# Fitting a nanobody to the acyl carrier protein AcpP

An acidic protein surface with exposed hydrophobic side chains poses a mixed chemical problem: nonpolar groups benefit from burial, while the carboxylates beside them are costly to remove from water. The acyl carrier protein AcpP presented such a site to a nanobody.

Target sequence: MSDIAERVKKIVIDHLGVDAEKVSEGASFIDDLGADSLDTVELVMAFEEEFGVEIPDDAADSILTVGDAVKFIEKAQA

Starting nanobody: QVKLEESGGGLVQAGGSLRLSCAASERTAIDKVMAWFRQAPGAEREFVAVISWTGGTKYYADSVKGRFTISRDNAKVTVYLQMNNLKREDTAVYFCAVAATVRHLNLPENYEYWGQGTQVTVSS

Predicted structure:
């Protein structure tokens, strides 16, 4: 649902301190939003906490964009 | 209030290994992000490693990556640091800590509970 996308976007905006208009589904955390490797780990932890899901290291390696996070969470909560 | 107690430190030769343990007094710690920091004399506390509450996500300082492994056993309410291929530069007091937030986990000010520390000394 779009609710997951909105909550992911909010977490990303709050965590990275970026403008909301930059946080599109295709936006790369590192390349587009200025995250470093620690930021990406922290984002994964924030997503796990918000949505009550577990994101294992191998799945976390595949979460490179905002859209990747949304898709993973949608699948994990389905 | 969470009390943290580190153990497993000691004197070890370079190239050797040690396993540190951090036992928490309260089971509420199993729902917390936990980390190891270290502090050499005259230096500030340096981030070493952090682990999510499930143990599914971990992050390491570059200086220890590939040599140290953080893990947790929530049944025992304990976090571990396996330290392999130890170097003289690893000599420090090692502290475990419970995060207050998942933001800027490399900064000590974002941690709300700290252990008293355990000394690790690496000799040549």
């Amino acid at each position: 649902m779009s609710d997951i996308a909105e909550r992911v976007k909010k977490i990303v905006i709050d965590h990275l301190g970026v403008d909301a208009e930059k946080v599109s589904e295709g936006a790369s955390f590192i390349d587009d939003l200025g995250a470093d490797s620690l930021d990406t780990v922290e984002l994964v932890m924030a997503f796990e906490e918000e949505f009550g899901v577990e994101i294992p290291d191998d799945a976390a390696d595949s979460i490179l964009t905002v859209g990747d996070a949304v898709k993973f969470i949608e699948k994990a909560q389905a | 209030q969470v009390k943290l107690e580190e153990s497993g430190g000691g004197l070890v030769q370079a190239g050797g290994s040690l396993r540190l343990s951090c036992a928490a007094s309260e089971r509420t710690a199993i729902d917390k992000v936990m980390a190891w920091f270290r502090q050499a004399p005259g230096a500030e506390r340096e981030f070493v490693a952090v682990i999510s509450w499930t143990g599914g996500t971990k992050y390491y300082a570059d200086s220890v990556k590939g040599r140290f492994t953080i893990s947790r056993d929530n049944a025992k309410v304990t976090v571990y640091l396996q330290m392999n291929n130890l170097k003289r530069e690893d000599t420090a007091v090692y502290f475990c800590a419970v995060a207050a937030t998942v933001r800027h986990l490399n900064l000590p000010e974002n941690y709300e509970y700290w252990g008293q520390g355990t000394q690790v000394t690496v000799s040549s």

Residues were numbered sequentially along each chain, without an antibody numbering scheme. Each step mutated the baseline, meaning the best nanobody so far. All structures were predicted, and each outcome came from comparing computed interfaces rather than from measurement.

## The target helix beneath CDR2 and CDR3

The first step was L105K in CDR3. The leucine lay against target E42 and M45, and its backbone formed a hydrogen bond with E42. Predicted affinity fell sharply. No reliable complex emerged, so the lysine's contacts were unknown. Burying a charge against methionine probably cost more than the nearby glutamate could repay.

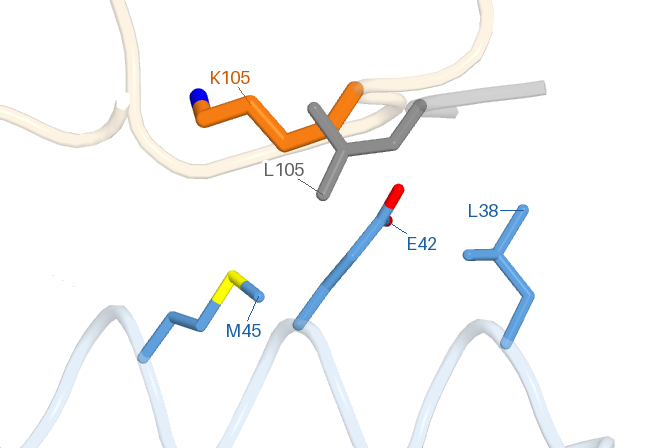
L105K is shown with target L38, E42 and M45, with the old side chain gray, the new one orange and target residues blue. Each close-up shows one of several predicted models, with close polar atoms joined by dashes; only those that persist from model to model count as bonds in the text.

Step 2 combined S52T and Y59D in CDR2. Binder S52 touched target M45, while Y59 covered target S37, L38 and V41 and hydrogen-bonded to S37. The calculation strongly disfavored the pair and could not place the nanobody with confidence. Aspartate seemed a poor substitute for an aromatic ring on an acidic target, although the threonine may have contributed.

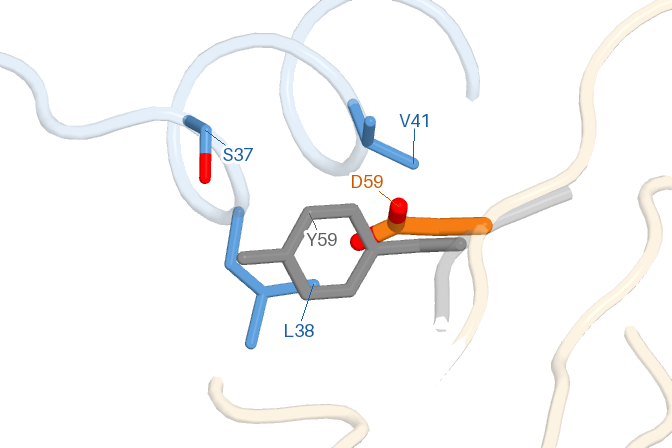
Y59D is shown beside target S37, L38 and V41.

In step 3, L105N replaced the leucine on target E42 and M45 with a neutral amide. Predicted binding was greatly reduced, again without a dependable structure. Asparagine is close to leucine in size, which suggested that polarity was unwelcome here even without a charge.

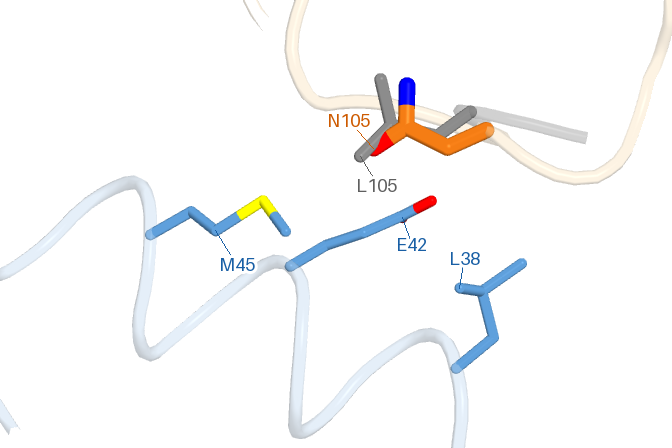
L105N appears with target L38, E42 and M45.

Step 4 paired I51L with Y59G. The isoleucine only grazed target M45, whereas the tyrosine spanned target S37, L38 and V41. Predicted affinity fell. Binder L51 remained marginal, G59 scarcely reached V41, and L105 lost its packing against M45. Removal of the ring was the likelier cause, though the mutations were not separated.

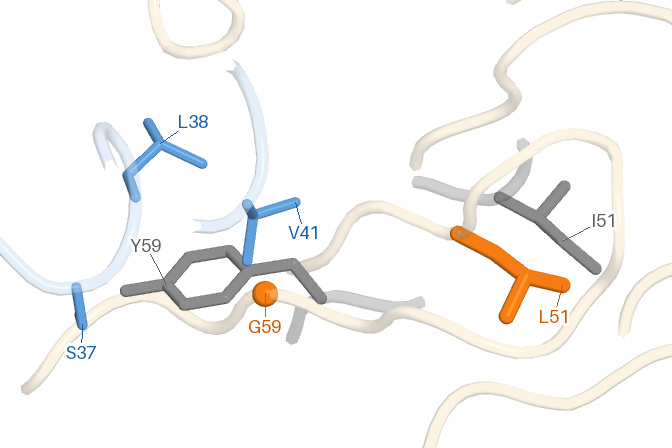
Y59G and I51L are shown with target S37, L38 and V41.

Step 5, Y59R, changed only the tyrosine lying across target S37, L38 and V41. It was strongly disfavored by the calculation, and the binding geometry became uncertain. A positive charge might seem suited to an acidic protein, but this particular patch was uncharged and probably better served by a ring.

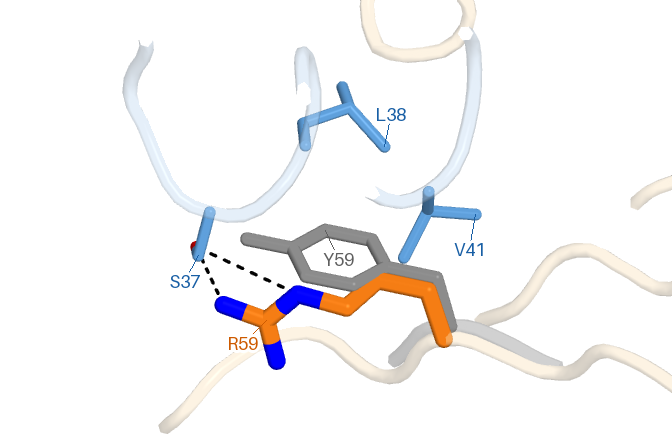
Y59R is drawn next to target S37, L38 and V41.

## The rim and the surroundings of target M45

With the starting design still the baseline, step 6 introduced R103M in CDR3. The arginine rested on target D14 and H15 and hydrogen-bonded to the D14 backbone. Predicted binding was essentially unchanged, and the mutation was not kept. Methionine retained only the H15 contact, implying that the interaction with D14 added little.

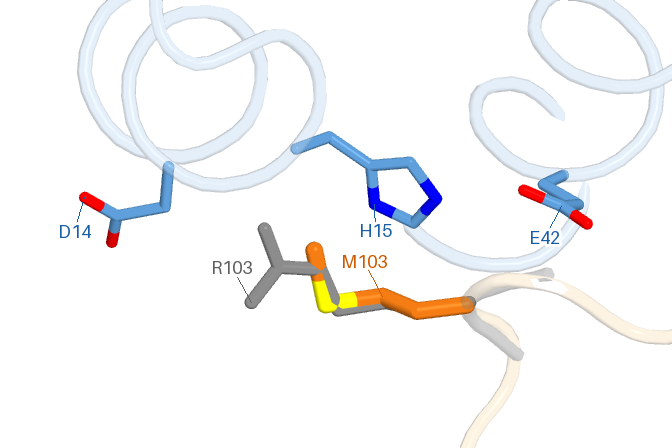
R103M is shown with target D14, H15 and E42.

Step 7, V50A, shortened a CDR2 residue that just brushed target M45. The calculation disfavored it. Alanine still grazed M45, but binder V102 lost its packing there, while binder T57 gained a hydrogen bond to target E48. The valine may have supported the residues around the methionine despite its slight direct contact.

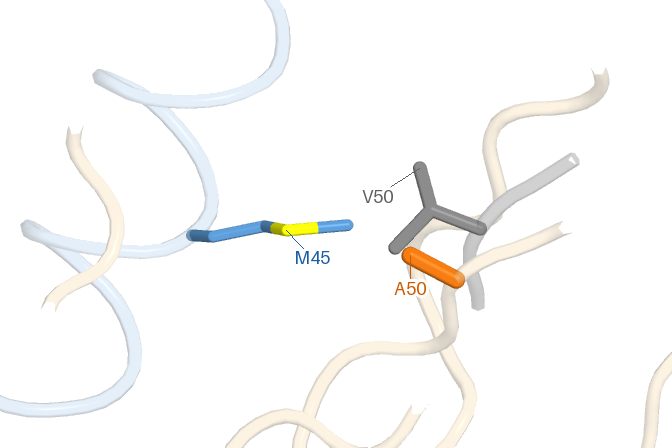
V50A appears beside target M45.

R103S and L105V came together in step 8, replacing the arginine on target D14 and H15 and the leucine on target E42 and M45. Predicted binding was reduced. The serine only skimmed H15 and E42, while the valine kept its packing and backbone hydrogen bond with E42 but lost M45. Since position 103 had tolerated methionine, the shorter reach of valine was a plausible cause, although serine could have shared the blame.

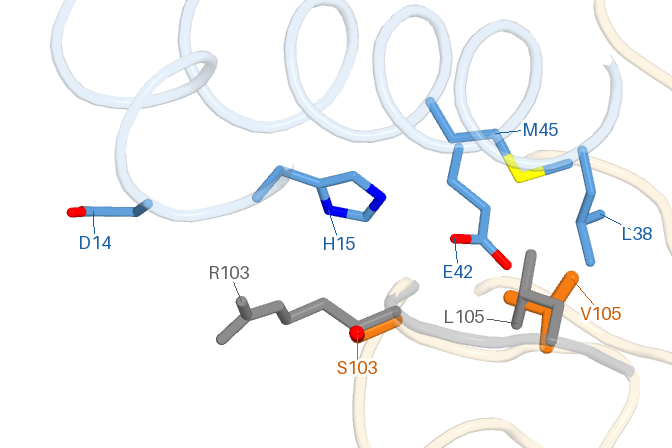
L105V and R103S are shown with target D14, H15, L38, E42 and M45.

Step 9 joined V33I in CDR1 to T57K in CDR2. Both original residues touched target M45, and the threonine also hydrogen-bonded to the backbone of target I55. Predicted affinity stayed about level, so the baseline stood. Both new residues contacted M45, and the lysine traded the hydrogen bond for a salt bridge with target D57 and packing on target A60. Binder W53 and V102 gained contacts with M45 and target E42, respectively. The added contacts did not explain the lack of improvement.

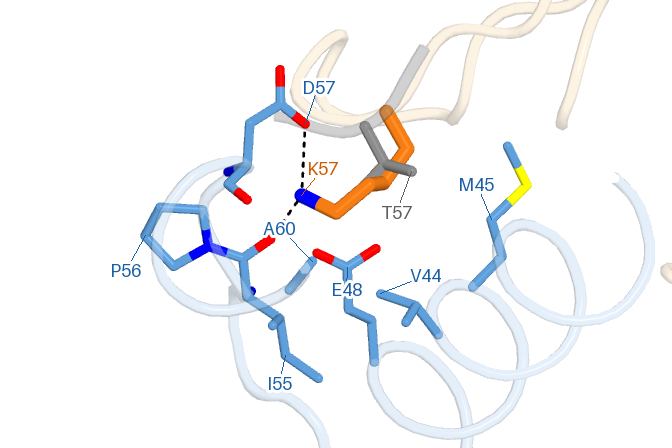
T57K is shown among target V44, M45, E48, I55, P56, D57 and A60.

## The acidic edge and the adjoining helix

Step 10 was W53R, at a CDR2 tryptophan that leaned on target E48. Predicted affinity rose, and this design became the baseline. The arginine formed hydrogen bonds to the backbones of target E48 and V53. A flexible, positively charged donor probably suited this region of carbonyls and carboxylates better than a bulky indole.

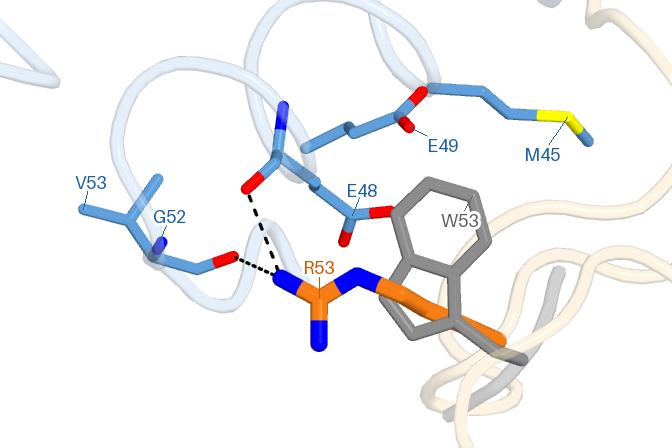
W53R appears with target M45, E48, E49, G52 and V53.

Step 11 added T54H and L105N. In the new baseline, binder T54 hydrogen-bonded to target E48 and touched target E54, while L105 still lay on target E42 and M45. Predicted affinity dropped steeply, and no trustworthy arrangement was found. L105N alone had done similar damage, so little could be inferred about the histidine.

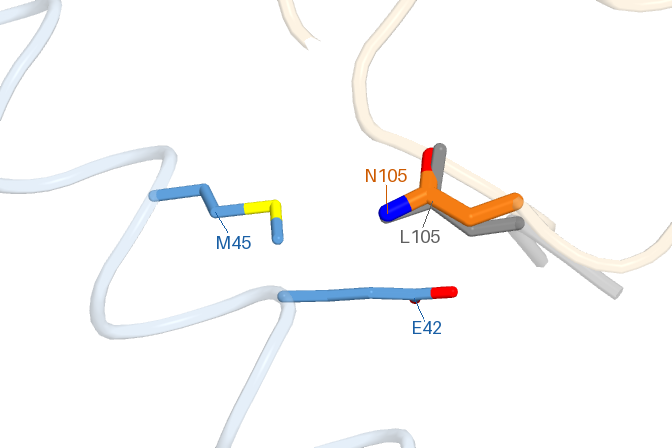
L105N is drawn beside target E42 and M45.

In step 12, G56K gave a side chain to a CDR2 glycine whose backbone hydrogen-bonded to that of target D57. The mutation was disfavored by the calculation. Lysine rested against target P56, and the backbone bond disappeared. Glycine probably allowed a close approach or loop conformation that larger residues could not match.

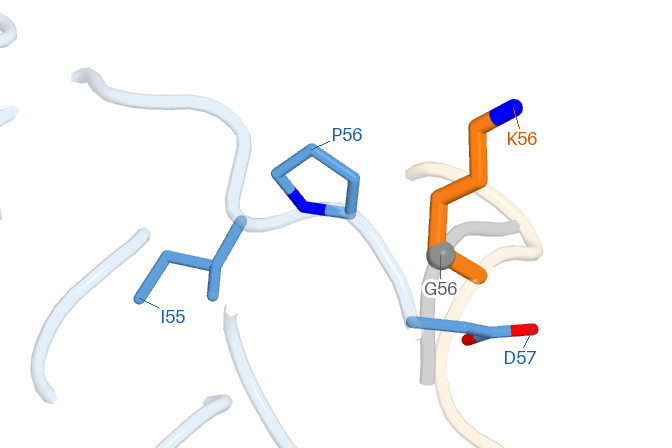
G56K is shown with target I55, P56 and D57.

Step 13, V33Y, enlarged the CDR1 valine that touched target M45. Predicted binding was greatly reduced. Tyrosine kept that contact and hydrogen-bonded to target E49, and binder V102 gained contact with target E42. However, binder R53 lost its bond to the target E48 backbone, and T57 lost the packing it now had on target V41. The large ring may have pushed CDR2 out of position.

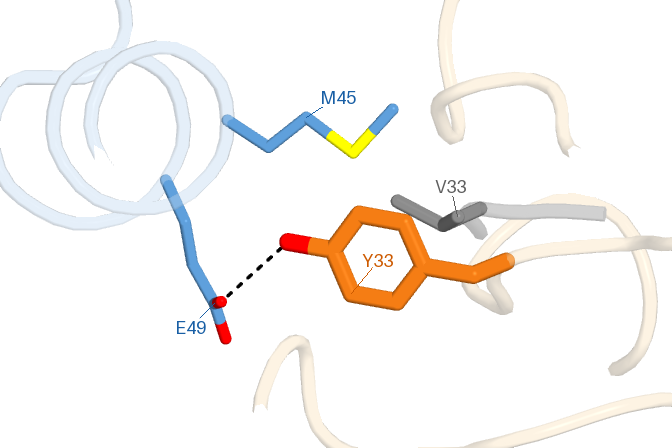
V33Y appears next to target M45 and E49.

## Contacts across the three loops

Step 14 made the conservative mutations T54S and R103K. The threonine hydrogen-bonded to target E48 and touched target E54; the arginine bonded to the target D14 backbone and touched H15. The calculation favored the pair, and both joined W53R in the baseline. Serine and lysine reproduced the old contacts, which left the gain unexplained and attributable to neither alone.

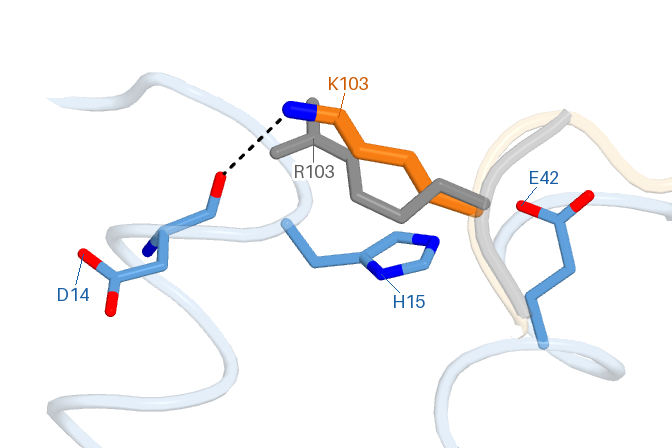
R103K is shown with target D14, H15 and E42.

V33P and T57V followed in step 15, at residues lying against target M45 and V41, respectively. Predicted binding improved, and both were carried forward. Each new residue kept the same partner. Replacing a hydroxyl with a methyl may have suited the nonpolar V41, and proline may have stiffened CDR1, but their contributions could not be separated.

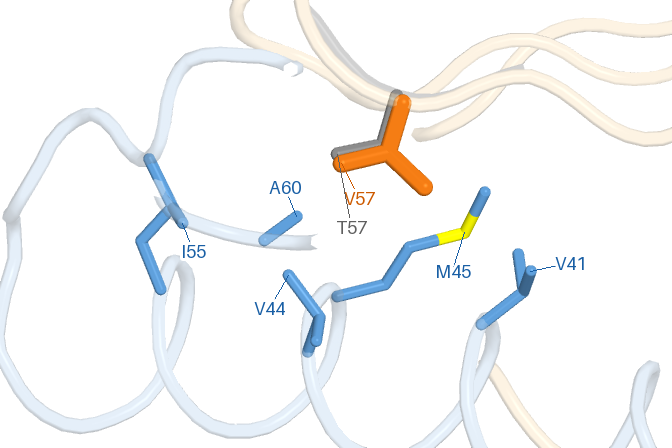
T57V is drawn among target V41, V44, M45, I55 and A60.

Step 16 combined G56N and Y59H. The glycine made its backbone hydrogen bond to target D57, and the tyrosine covered target S37, L38 and V41. Predicted affinity fell, and the baseline was retained. Histidine covered the same patch, but asparagine exchanged the backbone bond for contact with target P56, and binder R53 lost its packing on target E48. The resemblance to G56K pointed toward the loss of glycine, without clearing histidine.

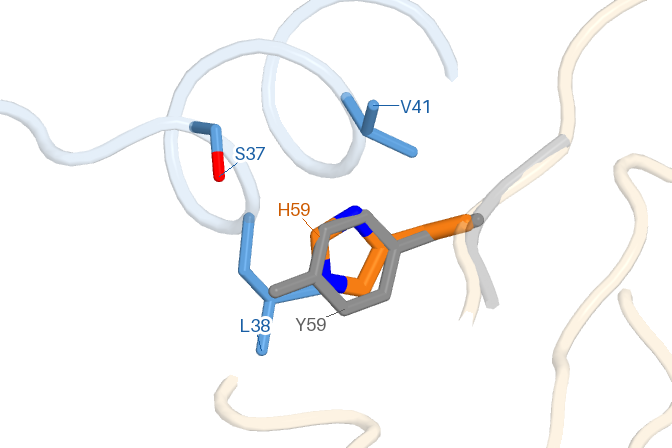
Y59H appears with target S37, L38 and V41.

## The interface as a whole

The best design came from step 15 and carried V33P, W53R, T54S, T57V and R103K. The calculation strongly favored it over the start and modelled its interface with confidence.

Final nanobody: QVKLEESGGGLVQAGGSLRLSCAASERTAIDKPMAWFRQAPGAEREFVAVISRSGGVKYYADSVKGRFTISRDNAKVTVYLQMNNLKREDTAVYFCAVAATVKHLNLPENYEYWGQGTQVTVSS

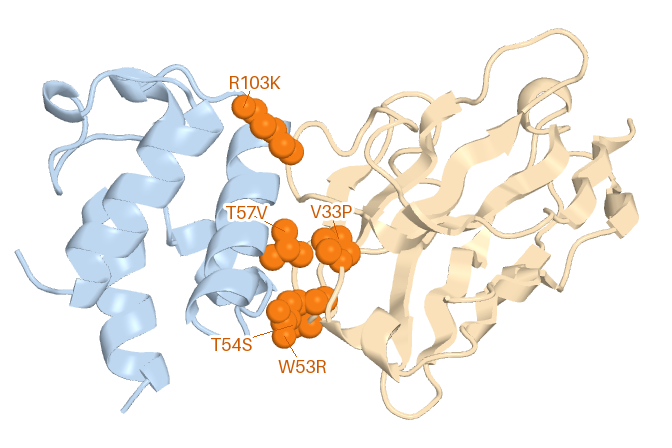
The final complex is shown with the target pale blue, the binder pale orange and the side chains that differ from the start as orange spheres.

The predictions favored a largely nonpolar cover over target L38, V41 and M45. Binder P33, V50, S52, V102 and L105 surrounded M45, while V57, Y59 and N106 covered the V41 and L38 end. Leucine at 105, tyrosine at 59 and valine at 50 were preferred in every comparison that changed them. Backbone hydrogen bonds tied binder H104 and L105 to target E42, and binder G56 to target D57.

Polar side chains were favored along the acidic edge, where binder R53 and S54 met target E48 and the unmutated binder K32 formed a salt bridge with target E49. Binder position 103 accepted long side chains, charged or neutral, against target H15. The predictions argued against polar or shorter residues at 105, charge or loss of the ring at 59, a smaller residue at 50, a large aromatic at 33 and replacement of glycine at 56. Positive charge was favored only locally, as at 53, where it left the hydrophobic center and the backbone pairing intact.